Reading an antibody interface on an HxlR family regulator

The surface this antibody covers is a patchwork of loops, short strands and neighbouring helices, with charged side chains interspersed among aromatic and greasy ones. It belongs to a DNA-binding HxlR family transcriptional regulator from an unclassified Paenibacillus, and the sequence may represent just one domain.

Target: MYCAKSQTKFEKAMAIISTRWCVLIVYQLLLGPRRFSEIESAIHISSRLLTERLKYLEHEGIVKHDWMRYSLTKKGLAMEDTIRNIENWAIN

Starting antibody Fv: VH: QVQLQETGGGLVQPGASMKLSCKASGFTSGDQGVYWVRQRPGQGLEWVAWIDTGDDSSDYNDKVKGRATITRDTSSNTAYLQMSSLTSEDTAVYYCARDDKDDLYWGQGTTVTVSS VL: DIVLTQTPLTLPVSPGQRATISCRASQSVLRRLQSQFQWYQQKPGQPPKLLVYWSPKLESGVPARFSGSGSGTDFTLTIHPVEPEDFATYFCQQIYGNVVTFGGGTKLEIK

Predicted starting complex, target first:
Amino acid sequence: MYCAKSQTKFEKAMAIISTRWCVLIVYQLLLGPRRFSEIESAIHISSRLLTERLKYLEHEGIVKHDWMRYSLTKKGLAMEDTIRNIENWAIN
Amino acid sequence: QVQLQETGGGLVQPGASMKLSCKASGFTSGDQGVYWVRQRPGQGLEWVAWIDTGDDSSDYNDKVKGRATITRDTSSNTAYLQMSSLTSEDTAVYYCARDDKDDLYWGQGTTVTVSS
Amino acid sequence: DIVLTQTPLTLPVSPGQRATISCRASQSVLRRLQSQFQWYQQKPGQPPKLLVYWSPKLESGVPARFSGSGSGTDFTLTIHPVEPEDFATYFCQQIYGNVVTFGGGTKLEIK
Repeated sequence: MYCAKSQTKFEKAMAIISTRWCVLIVYQLLLGPRRFSEIESAIHISSRLLTERLKYLEHEGIVKHDWMRYSLTKKGLAMEDTIRNIENWAIN
Repeated sequence: QVQLQETGGGLVQPGASMKLSCKASGFTSGDQGVYWVRQRPGQGLEWVAWIDTGDDSSDYNDKVKGRATITRDTSSNTAYLQMSSLTSEDTAVYYCARDDKDDLYWGQGTTVTVSS
Repeated sequence: DIVLTQTPLTLPVSPGQRATISCRASQSVLRRLQSQFQWYQQKPGQPPKLLVYWSPKLESGVPARFSGSGSGTDFTLTIHPVEPEDFATYFCQQIYGNVVTFGGGTKLEIK
């Protein structure tokens, strides 16, 4: 019988990574806190979709919202190396 | 229309407790963090307490830590600030505030007067 | 704690002139190449209104006669030209991680 626990963790991580726009939002926030409007214009996402994606990332403990800004939590900042490796993989 | 309404202010005696309420309506961004900020007579603003979205983690100004509790009830869109061991230093107008995307909305304030 | 000291406490000016309000932080509020430093306007009986966020960025709908400058420890709000509706109290605010503090305020008065 295969270990379901390791597949569950990987499936949860893939849900975050494969949800459209989520990695791009985290990428924007690696550079520091951003206003909603700044994220919206930087990645050309609709206001409705950005609202939904930020709620999802907040529920996952990756993003926080306070004092008119969005920023990465400690969990969100931990994605930095993964995102950098994806970026390096894509560069010739 | 976005509205925040504080209630629960009034005259209290030193050493007493208070519980302030902040009811929100008209917000479109869902459940966001709630702040309490106070302004003593003739003075500037001072944050008091904050409660985060999602996990309900909270933080407090050192002047109220240990005697203040911020909570919220998402079903009624209401946040609460409870403080004990009140002194004259706690006399202020208490505002609640909440983000909605890029905007910070403030209530009208509720006045707490702690008199000997 | 990061203390914000505003000067002056009271600033008399005539309409049409320049007003300059200073705010000094007791330690640098620069974090990751950014200072999360705000300016608010407050009129009697009203809650604060945001003017400048993460100095020098101007909040949407705020007239261009308002501008923010400075970094690290020393920040300035400039109003030029001062209009009659600008007579109010102005507060600075800093955010450094989870630490939030406000200045004591500067009352802009008609001269």

All structures here are computer models, and every effect on binding is predicted from them rather than measured. Numbering runs sequentially along each chain, not by an antibody scheme. Antibody residues are marked VH or VL, and unmarked ones are the target's. Each candidate is built on and compared with the template, the best design so far, initially the starting Fv.

What happens with isoleucine in place of VH Gly30, tyrosine in place of VH Asp52, threonine in place of VH Asp102 and valine in place of VH Leu104? The first two barely reach the target. In CDR-H3, VH Asp102 forms a salt bridge with Arg35 and hydrogen-bonds to Ser37 and the Phe36–Ser37 backbone, while VH Leu104 rests against Trp67 and Met68.

Result: Predicted affinity falls. The tyrosine gains Lys64, but threonine merely touches Ser37 and valine keeps only Met68. Losing the aspartate's polar network probably contributes.

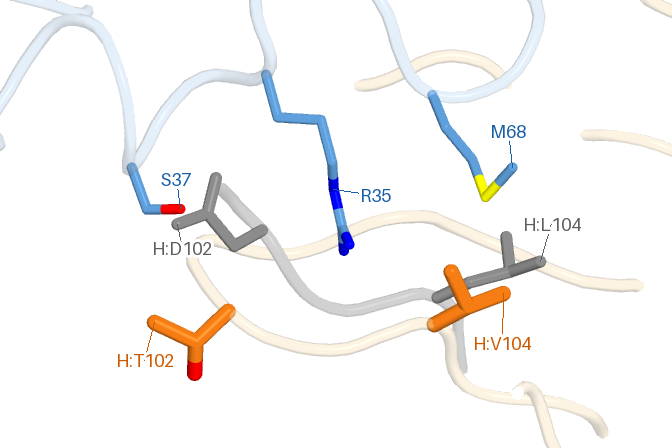
Threonine in place of VH Asp102 and valine in place of VH Leu104 near Arg35, Ser37 and Met68, with the old binder overlaid on the new pose (old side chains gray, new orange, target blue). Here and below, any dashes link polar atoms that lie close in one sampled model; the text follows the consensus of the predictions, so the two can differ.

How does a candidate fare with serine in place of VH Gly30, arginine in place of VH Lys101, phenylalanine in place of VH Leu104 and glycine in place of VL Gln36? VH Lys101 touches Phe36 and hydrogen-bonds to Ser47 and, through its backbone, His65. VL Gln36 hydrogen-bonds to Arg69.

Result: The set is predicted to be tolerated, without gain. The pose shifts: arginine reaches Thr51 and phenylalanine keeps Trp67 and Met68, but glycine loses Arg69 and the VH Asp102 salt bridge disappears. Gains and losses may cancel.

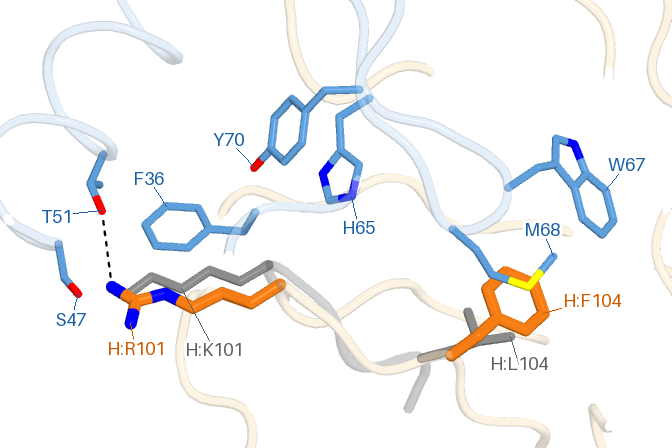
Arginine in place of VH Lys101 and phenylalanine in place of VH Leu104, with Phe36, Thr51, Trp67 and Met68.

What about tyrosine in place of VH Asp99, proline in place of VH Asp102, and histidine in place of both VL Arg32 and VL Tyr53? VH Asp99 lies along His65, Asp66 and Trp67, hydrogen-bonding to the Trp67–Met68 backbone. VL Arg32 touches Leu77, and VL Tyr53, like VH Asp102, meets Arg35.

Result: This is predicted to be severely damaging, and no reliable bound arrangement emerges. Removing two carboxylates that accept hydrogen bonds from the target's backbone is a plausible cause.

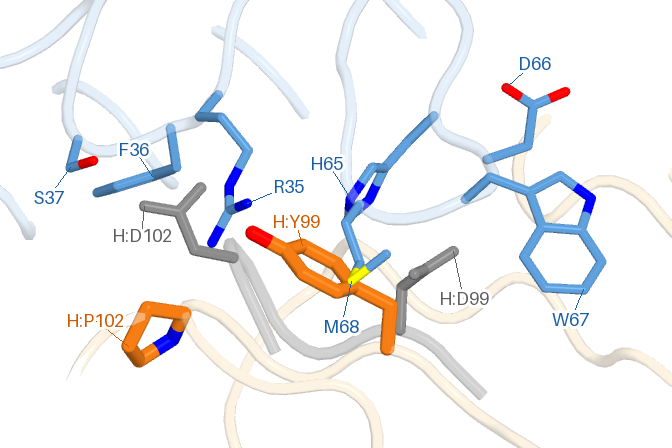
Tyrosine in place of VH Asp99 and proline in place of VH Asp102, laid onto the template's pose near Arg35, Ser37 and Trp67.

What follows from histidine in place of VH Tyr35, leucine in place of VL Glu59, valine in place of VL Ile95 and aspartate in place of VL Gly97? VH Tyr35 contacts Asp66 and Trp67, VL Glu59 pairs with Arg35, VL Ile95 touches Trp67, and the VL Gly97 backbone hydrogen-bonds to Arg69.

Result: The candidate is a much poorer predicted binder. Histidine and valine keep their partners, but the glutamate's salt bridge goes, as do the bonds from VL positions 36 and 97 to Arg69. A looser hold on both target arginines may be responsible.

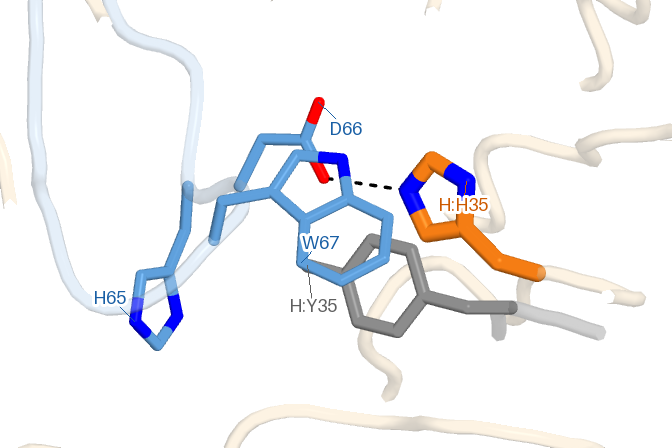
Histidine in place of VH Tyr35, beside His65, Asp66 and Trp67.

What is the effect of isoleucine in place of VH Thr53 and serine in place of VL Asn98? The threonine, in CDR-H2, hydrogen-bonds to Glu58. The asparagine, in CDR-L3, grazes Lys64 and Asp66.

Result: The pair is predicted to be harmless but no help. Neither replacement holds a steady contact, suggesting that the Glu58 bond is dispensable here.

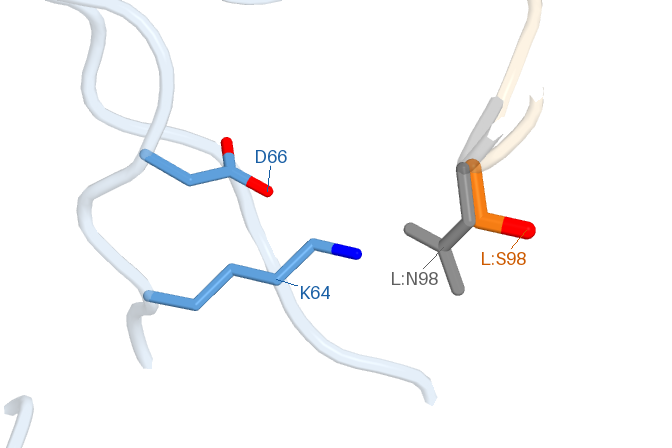
Serine in place of VL Asn98, near Lys64 and Asp66.

How does the interface respond to lysine in place of VH Asp99 and tyrosine in place of VL Trp54? The aspartate binds the Trp67–Met68 backbone, and the CDR-L2 tryptophan spreads across Pro33, Arg34, Arg35 and Arg69.

Result: These changes are predicted to weaken binding greatly, leaving no dependable pose. Lysine cannot accept hydrogen bonds as aspartate does, and tyrosine offers a smaller face, so either could be to blame.

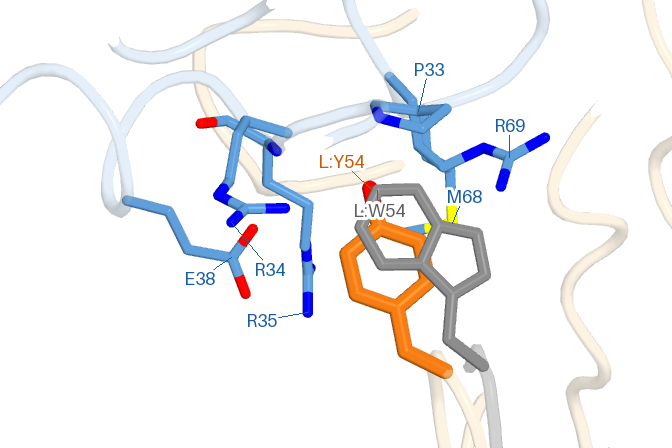
Tyrosine in place of VL Trp54, with Pro33, Arg34, Arg35 and Arg69.

What comes of proline in place of VH Ser29 and leucine in place of VL Ile95? The serine brushes Lys55, and the isoleucine leans on Trp67.

Result: Predicted affinity is essentially unchanged. Proline's backbone bonds to Lys55 and leucine touches both Trp67 and Arg69, while VH Gln32 loses His65. Leucine's similar bulk and greasiness probably let it substitute.

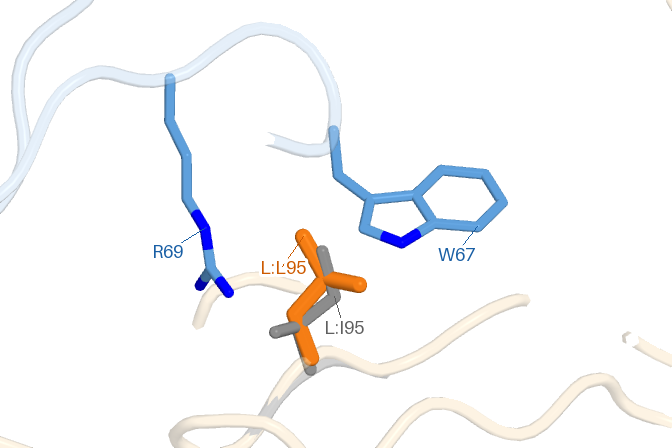
Leucine in place of VL Ile95, beside Trp67 and Arg69.

What if there is asparagine in place of VL Gln36 and aspartate in place of VL Glu59? The originals bond to Arg69 and Arg35, respectively, and each replacement is one carbon shorter.

Result: The pair is predicted to be harmful. Both bonds vanish, and CDR-H3 loses contacts too, although VH Asp31 gains a salt bridge with Lys55. Reach seems to matter, perhaps more at VL position 59, since an earlier candidate lost VL Gln36 without net cost.

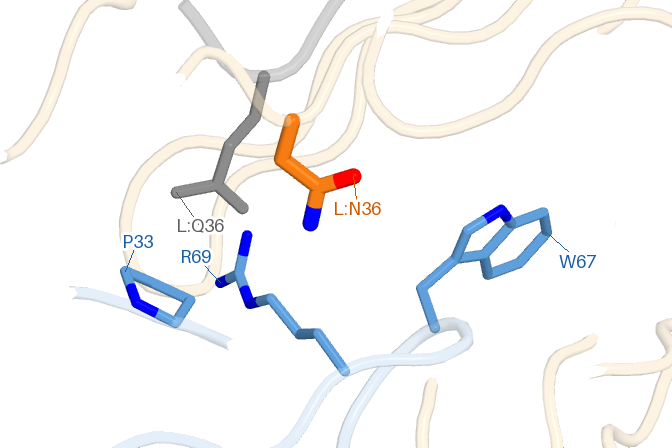
Asparagine in place of VL Gln36, with Pro33, Trp67 and Arg69.

Where do isoleucine in place of VH Asp102, tyrosine in place of VH Asp103, alanine in place of VL Arg32 and leucine in place of VL Tyr53 lead? VH Asp102 and VL Tyr53 both engage Arg35, VH Asp103 skims Met68, and VL Arg32 touches Leu77.

Result: Predicted affinity falls steeply, and the complex cannot be placed with confidence. Greasy side chains probably suit the polar Arg35–Ser37 site poorly, though no change is tested alone.

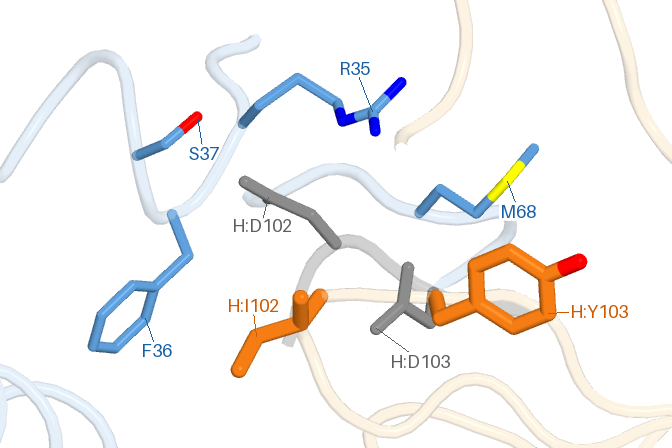
Isoleucine in place of VH Asp102 and tyrosine in place of VH Asp103, laid onto the template's pose near Arg35, Phe36, Ser37 and Met68.

What do aspartate in place of VH Gln32 and phenylalanine in place of VH Leu104 do? The CDR-H1 glutamine lies against His65 and hydrogen-bonds to it, while the leucine covers Trp67 and Met68.

Result: They are predicted to weaken binding. Phenylalanine keeps both partners, but the shorter aspartate hardly reaches His65, and VH Asp99 no longer rests on Trp67. Since phenylalanine appeared in a tolerated set, the aspartate is the likelier cause.

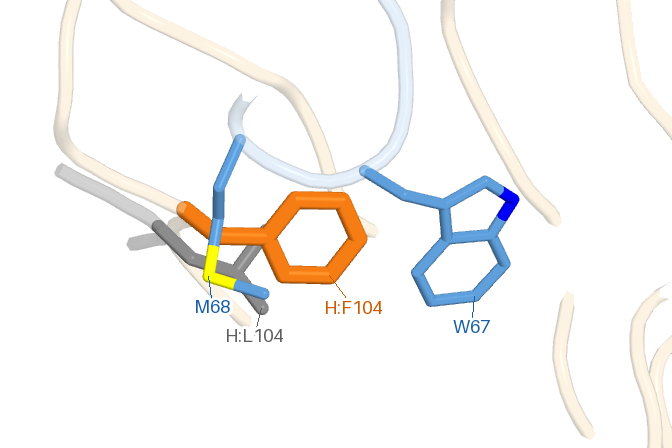
Phenylalanine in place of VH Leu104, beside Trp67 and Met68.

What happens with serine in place of VH Leu104, the neighbour of Trp67 and Met68, and aspartate in place of VL Glu59, the partner of Arg35?

Result: This is a poorer predicted binder. Serine keeps only Met68 and aspartate scarcely meets Arg35. VH Val37 and VH Trp47 now touch Trp67, but apparently cannot compensate for the shortened side chains.

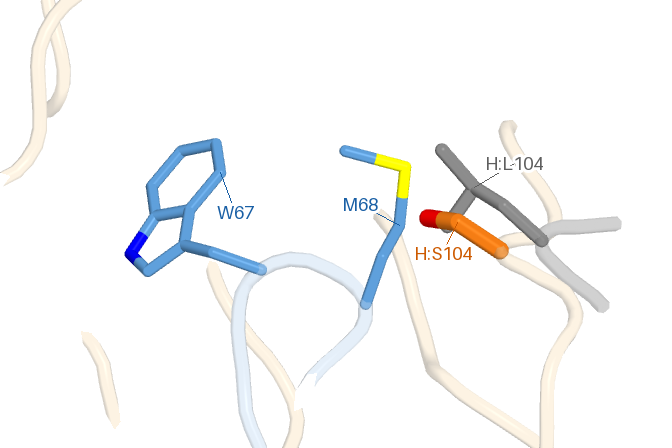
Serine in place of VH Leu104, with Trp67 and Met68.

How does a candidate do with proline in place of VH Asp52 and arginine in place of VH Lys101? The aspartate grazes Lys64 and His65, and the lysine contacts Phe36, Ser47 and His65.

Result: Predicted affinity rises, and this becomes the template. Arginine keeps Phe36 and the backbone bond to His65 while trading Ser47 for Thr51. Proline makes no lasting contact but may stiffen CDR-H2. Arginine also appeared in a neutral set, so the credit remains uncertain.

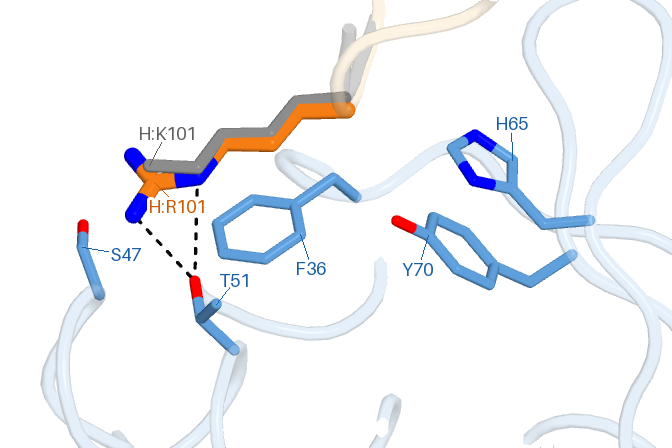
Arginine in place of VH Lys101, with Phe36, Ser47, Thr51 and His65.

What follows from asparagine in place of VH Gly54, tyrosine in place of VH Asp100, leucine in place of VL Tyr96 and serine in place of VL Asn98? In this template VL Asn98 hydrogen-bonds to Lys64, VH Asp100 brushes His65, and the other two have no steady partner.

Result: The set is predicted to be advantageous, and all four changes carry forward. The new asparagine skims Glu58, His59 and Gly61, tyrosine still only brushes His65, and leucine and serine stay clear. These contacts explain little, but VL Ile95 now lies against Arg69 and bonds to it through its backbone, hinting at an indirect benefit.

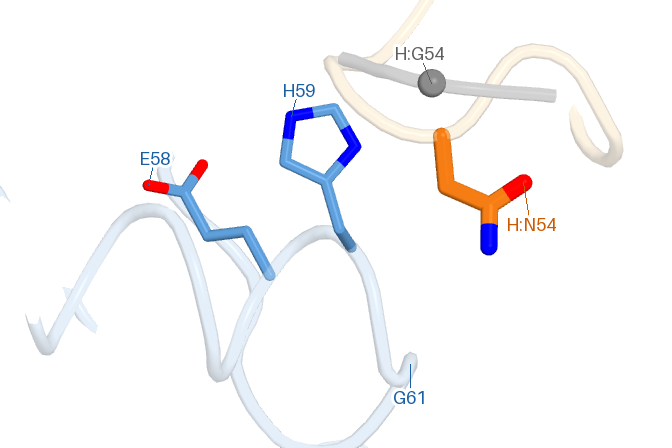
Asparagine in place of VH Gly54, near Glu58, His59 and Gly61.

What about isoleucine in place of VH Thr53, aspartate in place of VH Asn54, arginine in place of VL Gln34 and valine in place of VL Ile95? VH Thr53 bonds to Glu58 with VH Asn54 nearby, VL Gln34 grazes Pro33 and Arg34, and VL Ile95 holds Trp67 and Arg69.

Result: The combination is predicted to be damaging. Arginine settles on Pro33, but the Glu58 bond goes and valine loses Arg69, though VL Gly97 picks up a bond there. Valine's smaller size and an acid near Glu58 are plausible costs.

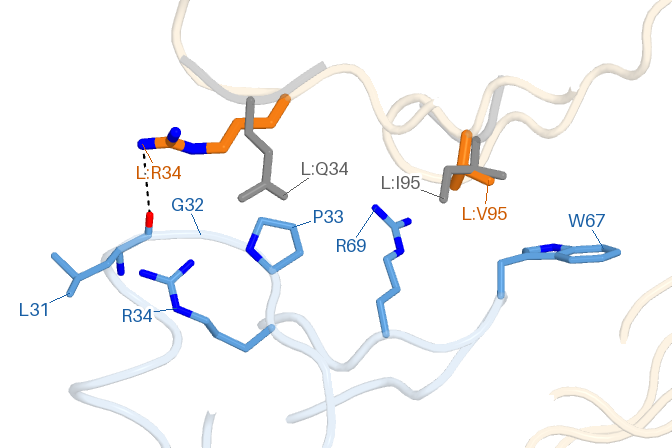
Arginine in place of VL Gln34 and valine in place of VL Ile95, with Pro33, Arg34, Trp67 and Arg69.

What is the effect of alanine in place of both VH Leu104 and VL Val100, arginine in place of VL Gln34 and glycine in place of VL Gln36? The leucine and valine both touch Trp67, VL Gln34 skims Pro33 and Arg34, and VL Gln36 bonds to Arg69.

Result: The candidate is a far poorer predicted binder. VH Ala104 loses Trp67, although VL Ala100 retains it, and glycine loses Arg69. The arginine's backbone bonds to Arg69, but its charge sits near Lys64. Thinner packing around Trp67 and charge repulsion may both count.

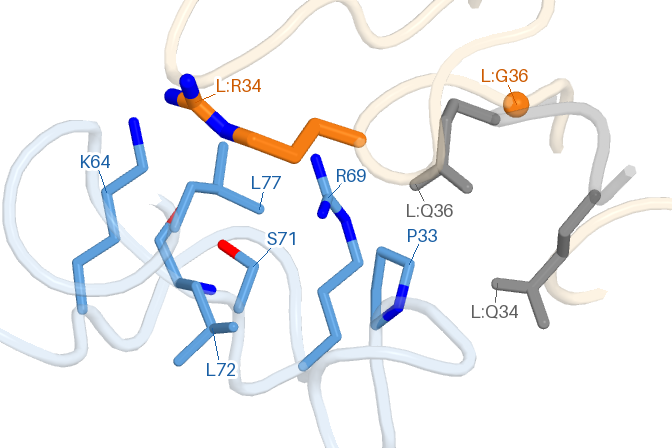
Arginine in place of VL Gln34 and glycine in place of VL Gln36 near Pro33, Lys64 and Arg69, with the old binder overlaid on the new pose.

What comes of aspartate in place of VH Asn54 and lysine in place of VH Asp102? The asparagine lies lightly by Glu58, and the original aspartate binds Arg35, Phe36 and Ser37.

Result: These changes are predicted to be very harmful. Lysine finds Glu40 and VH Asp103 takes over the Arg35 salt bridge, but the hydrogen bonds to Phe36 and Ser37 disappear. VH Asp54 also brings like charge close to Glu58. Salt bridges alone seem unable to replace the lost network.

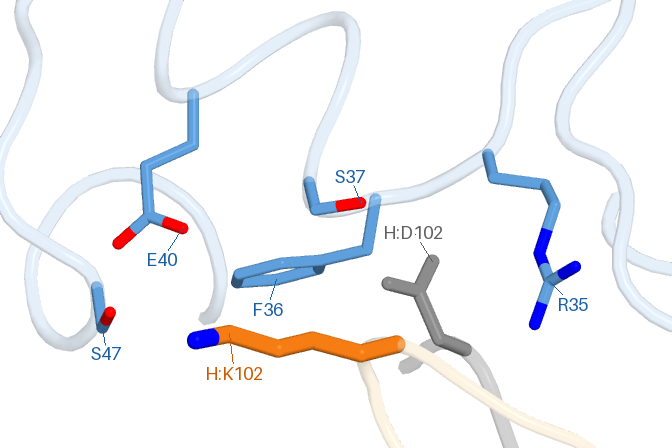
Lysine in place of VH Asp102, with Arg35, Phe36, Ser37 and Glu40.

How does the interface respond to asparagine in place of VH Tyr35 and threonine in place of VL Gly97? The tyrosine touches Asp66 and Trp67 and bonds to the latter's backbone, while the glycine now barely meets Arg69.

Result: The pair is predicted to strengthen binding and becomes the template. Asparagine touches only Trp67, and threonine has no steady partner. Framework residues VH Val37 and VH Trp106 gain contact with Trp67, so the smaller side chain may let it sit deeper, though the two changes are not separated.

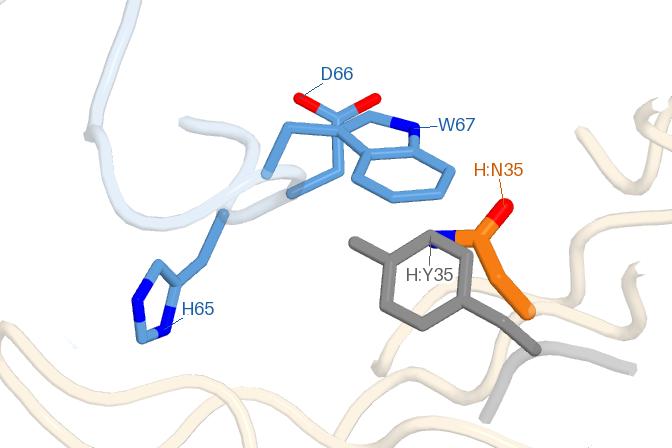
Asparagine in place of VH Tyr35, beside His65, Asp66 and Trp67.

This is the best design overall, a far better predicted binder than the start, with a confidently modelled interface. It carries VH Asn35, Pro52, Asn54, Tyr100 and Arg101, together with VL Leu96, Thr97 and Ser98.

Final design: VH: QVQLQETGGGLVQPGASMKLSCKASGFTSGDQGVNWVRQRPGQGLEWVAWIPTNDDSSDYNDKVKGRATITRDTSSNTAYLQMSSLTSEDTAVYYCARDYRDDLYWGQGTTVTVSS VL: DIVLTQTPLTLPVSPGQRATISCRASQSVLRRLQSQFQWYQQKPGQPPKLLVYWSPKLESGVPARFSGSGSGTDFTLTIHPVEPEDFATYFCQQILTSVVTFGGGTKLEIK

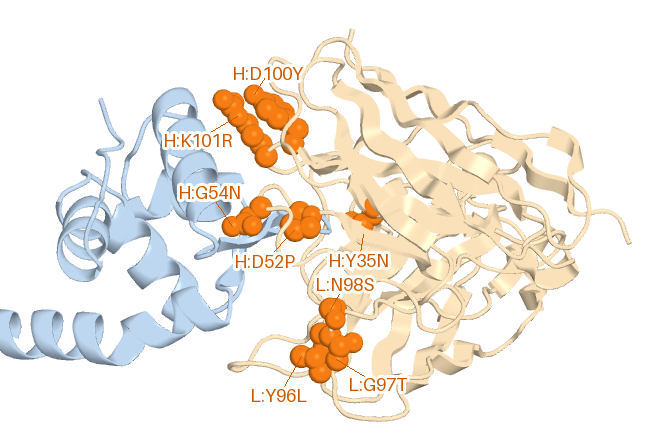
The whole final complex, with the target pale blue, the binder pale orange and side chains that differ from the start as orange spheres.

For this target, the predictions favor enclosing Trp67 and Met68 between the two chains, using substantial hydrophobic side chains at VH position 104 and VL position 95, with room left at VH position 35. They favor aspartates at VH positions 99 and 102 to bond with the target's backbone, and a long basic side chain at VH position 101 against Phe36. Around Arg35 and Arg69, they favor the reach of VL Glu59 and the broad ring of VL Trp54.

The patterns to avoid are replacing either of those aspartates, shrinking VH Leu104, VL Ile95 or VL Glu59, and placing like charges beside Glu58 or Lys64. Because every candidate combines changes, each of these preferences remains an inference.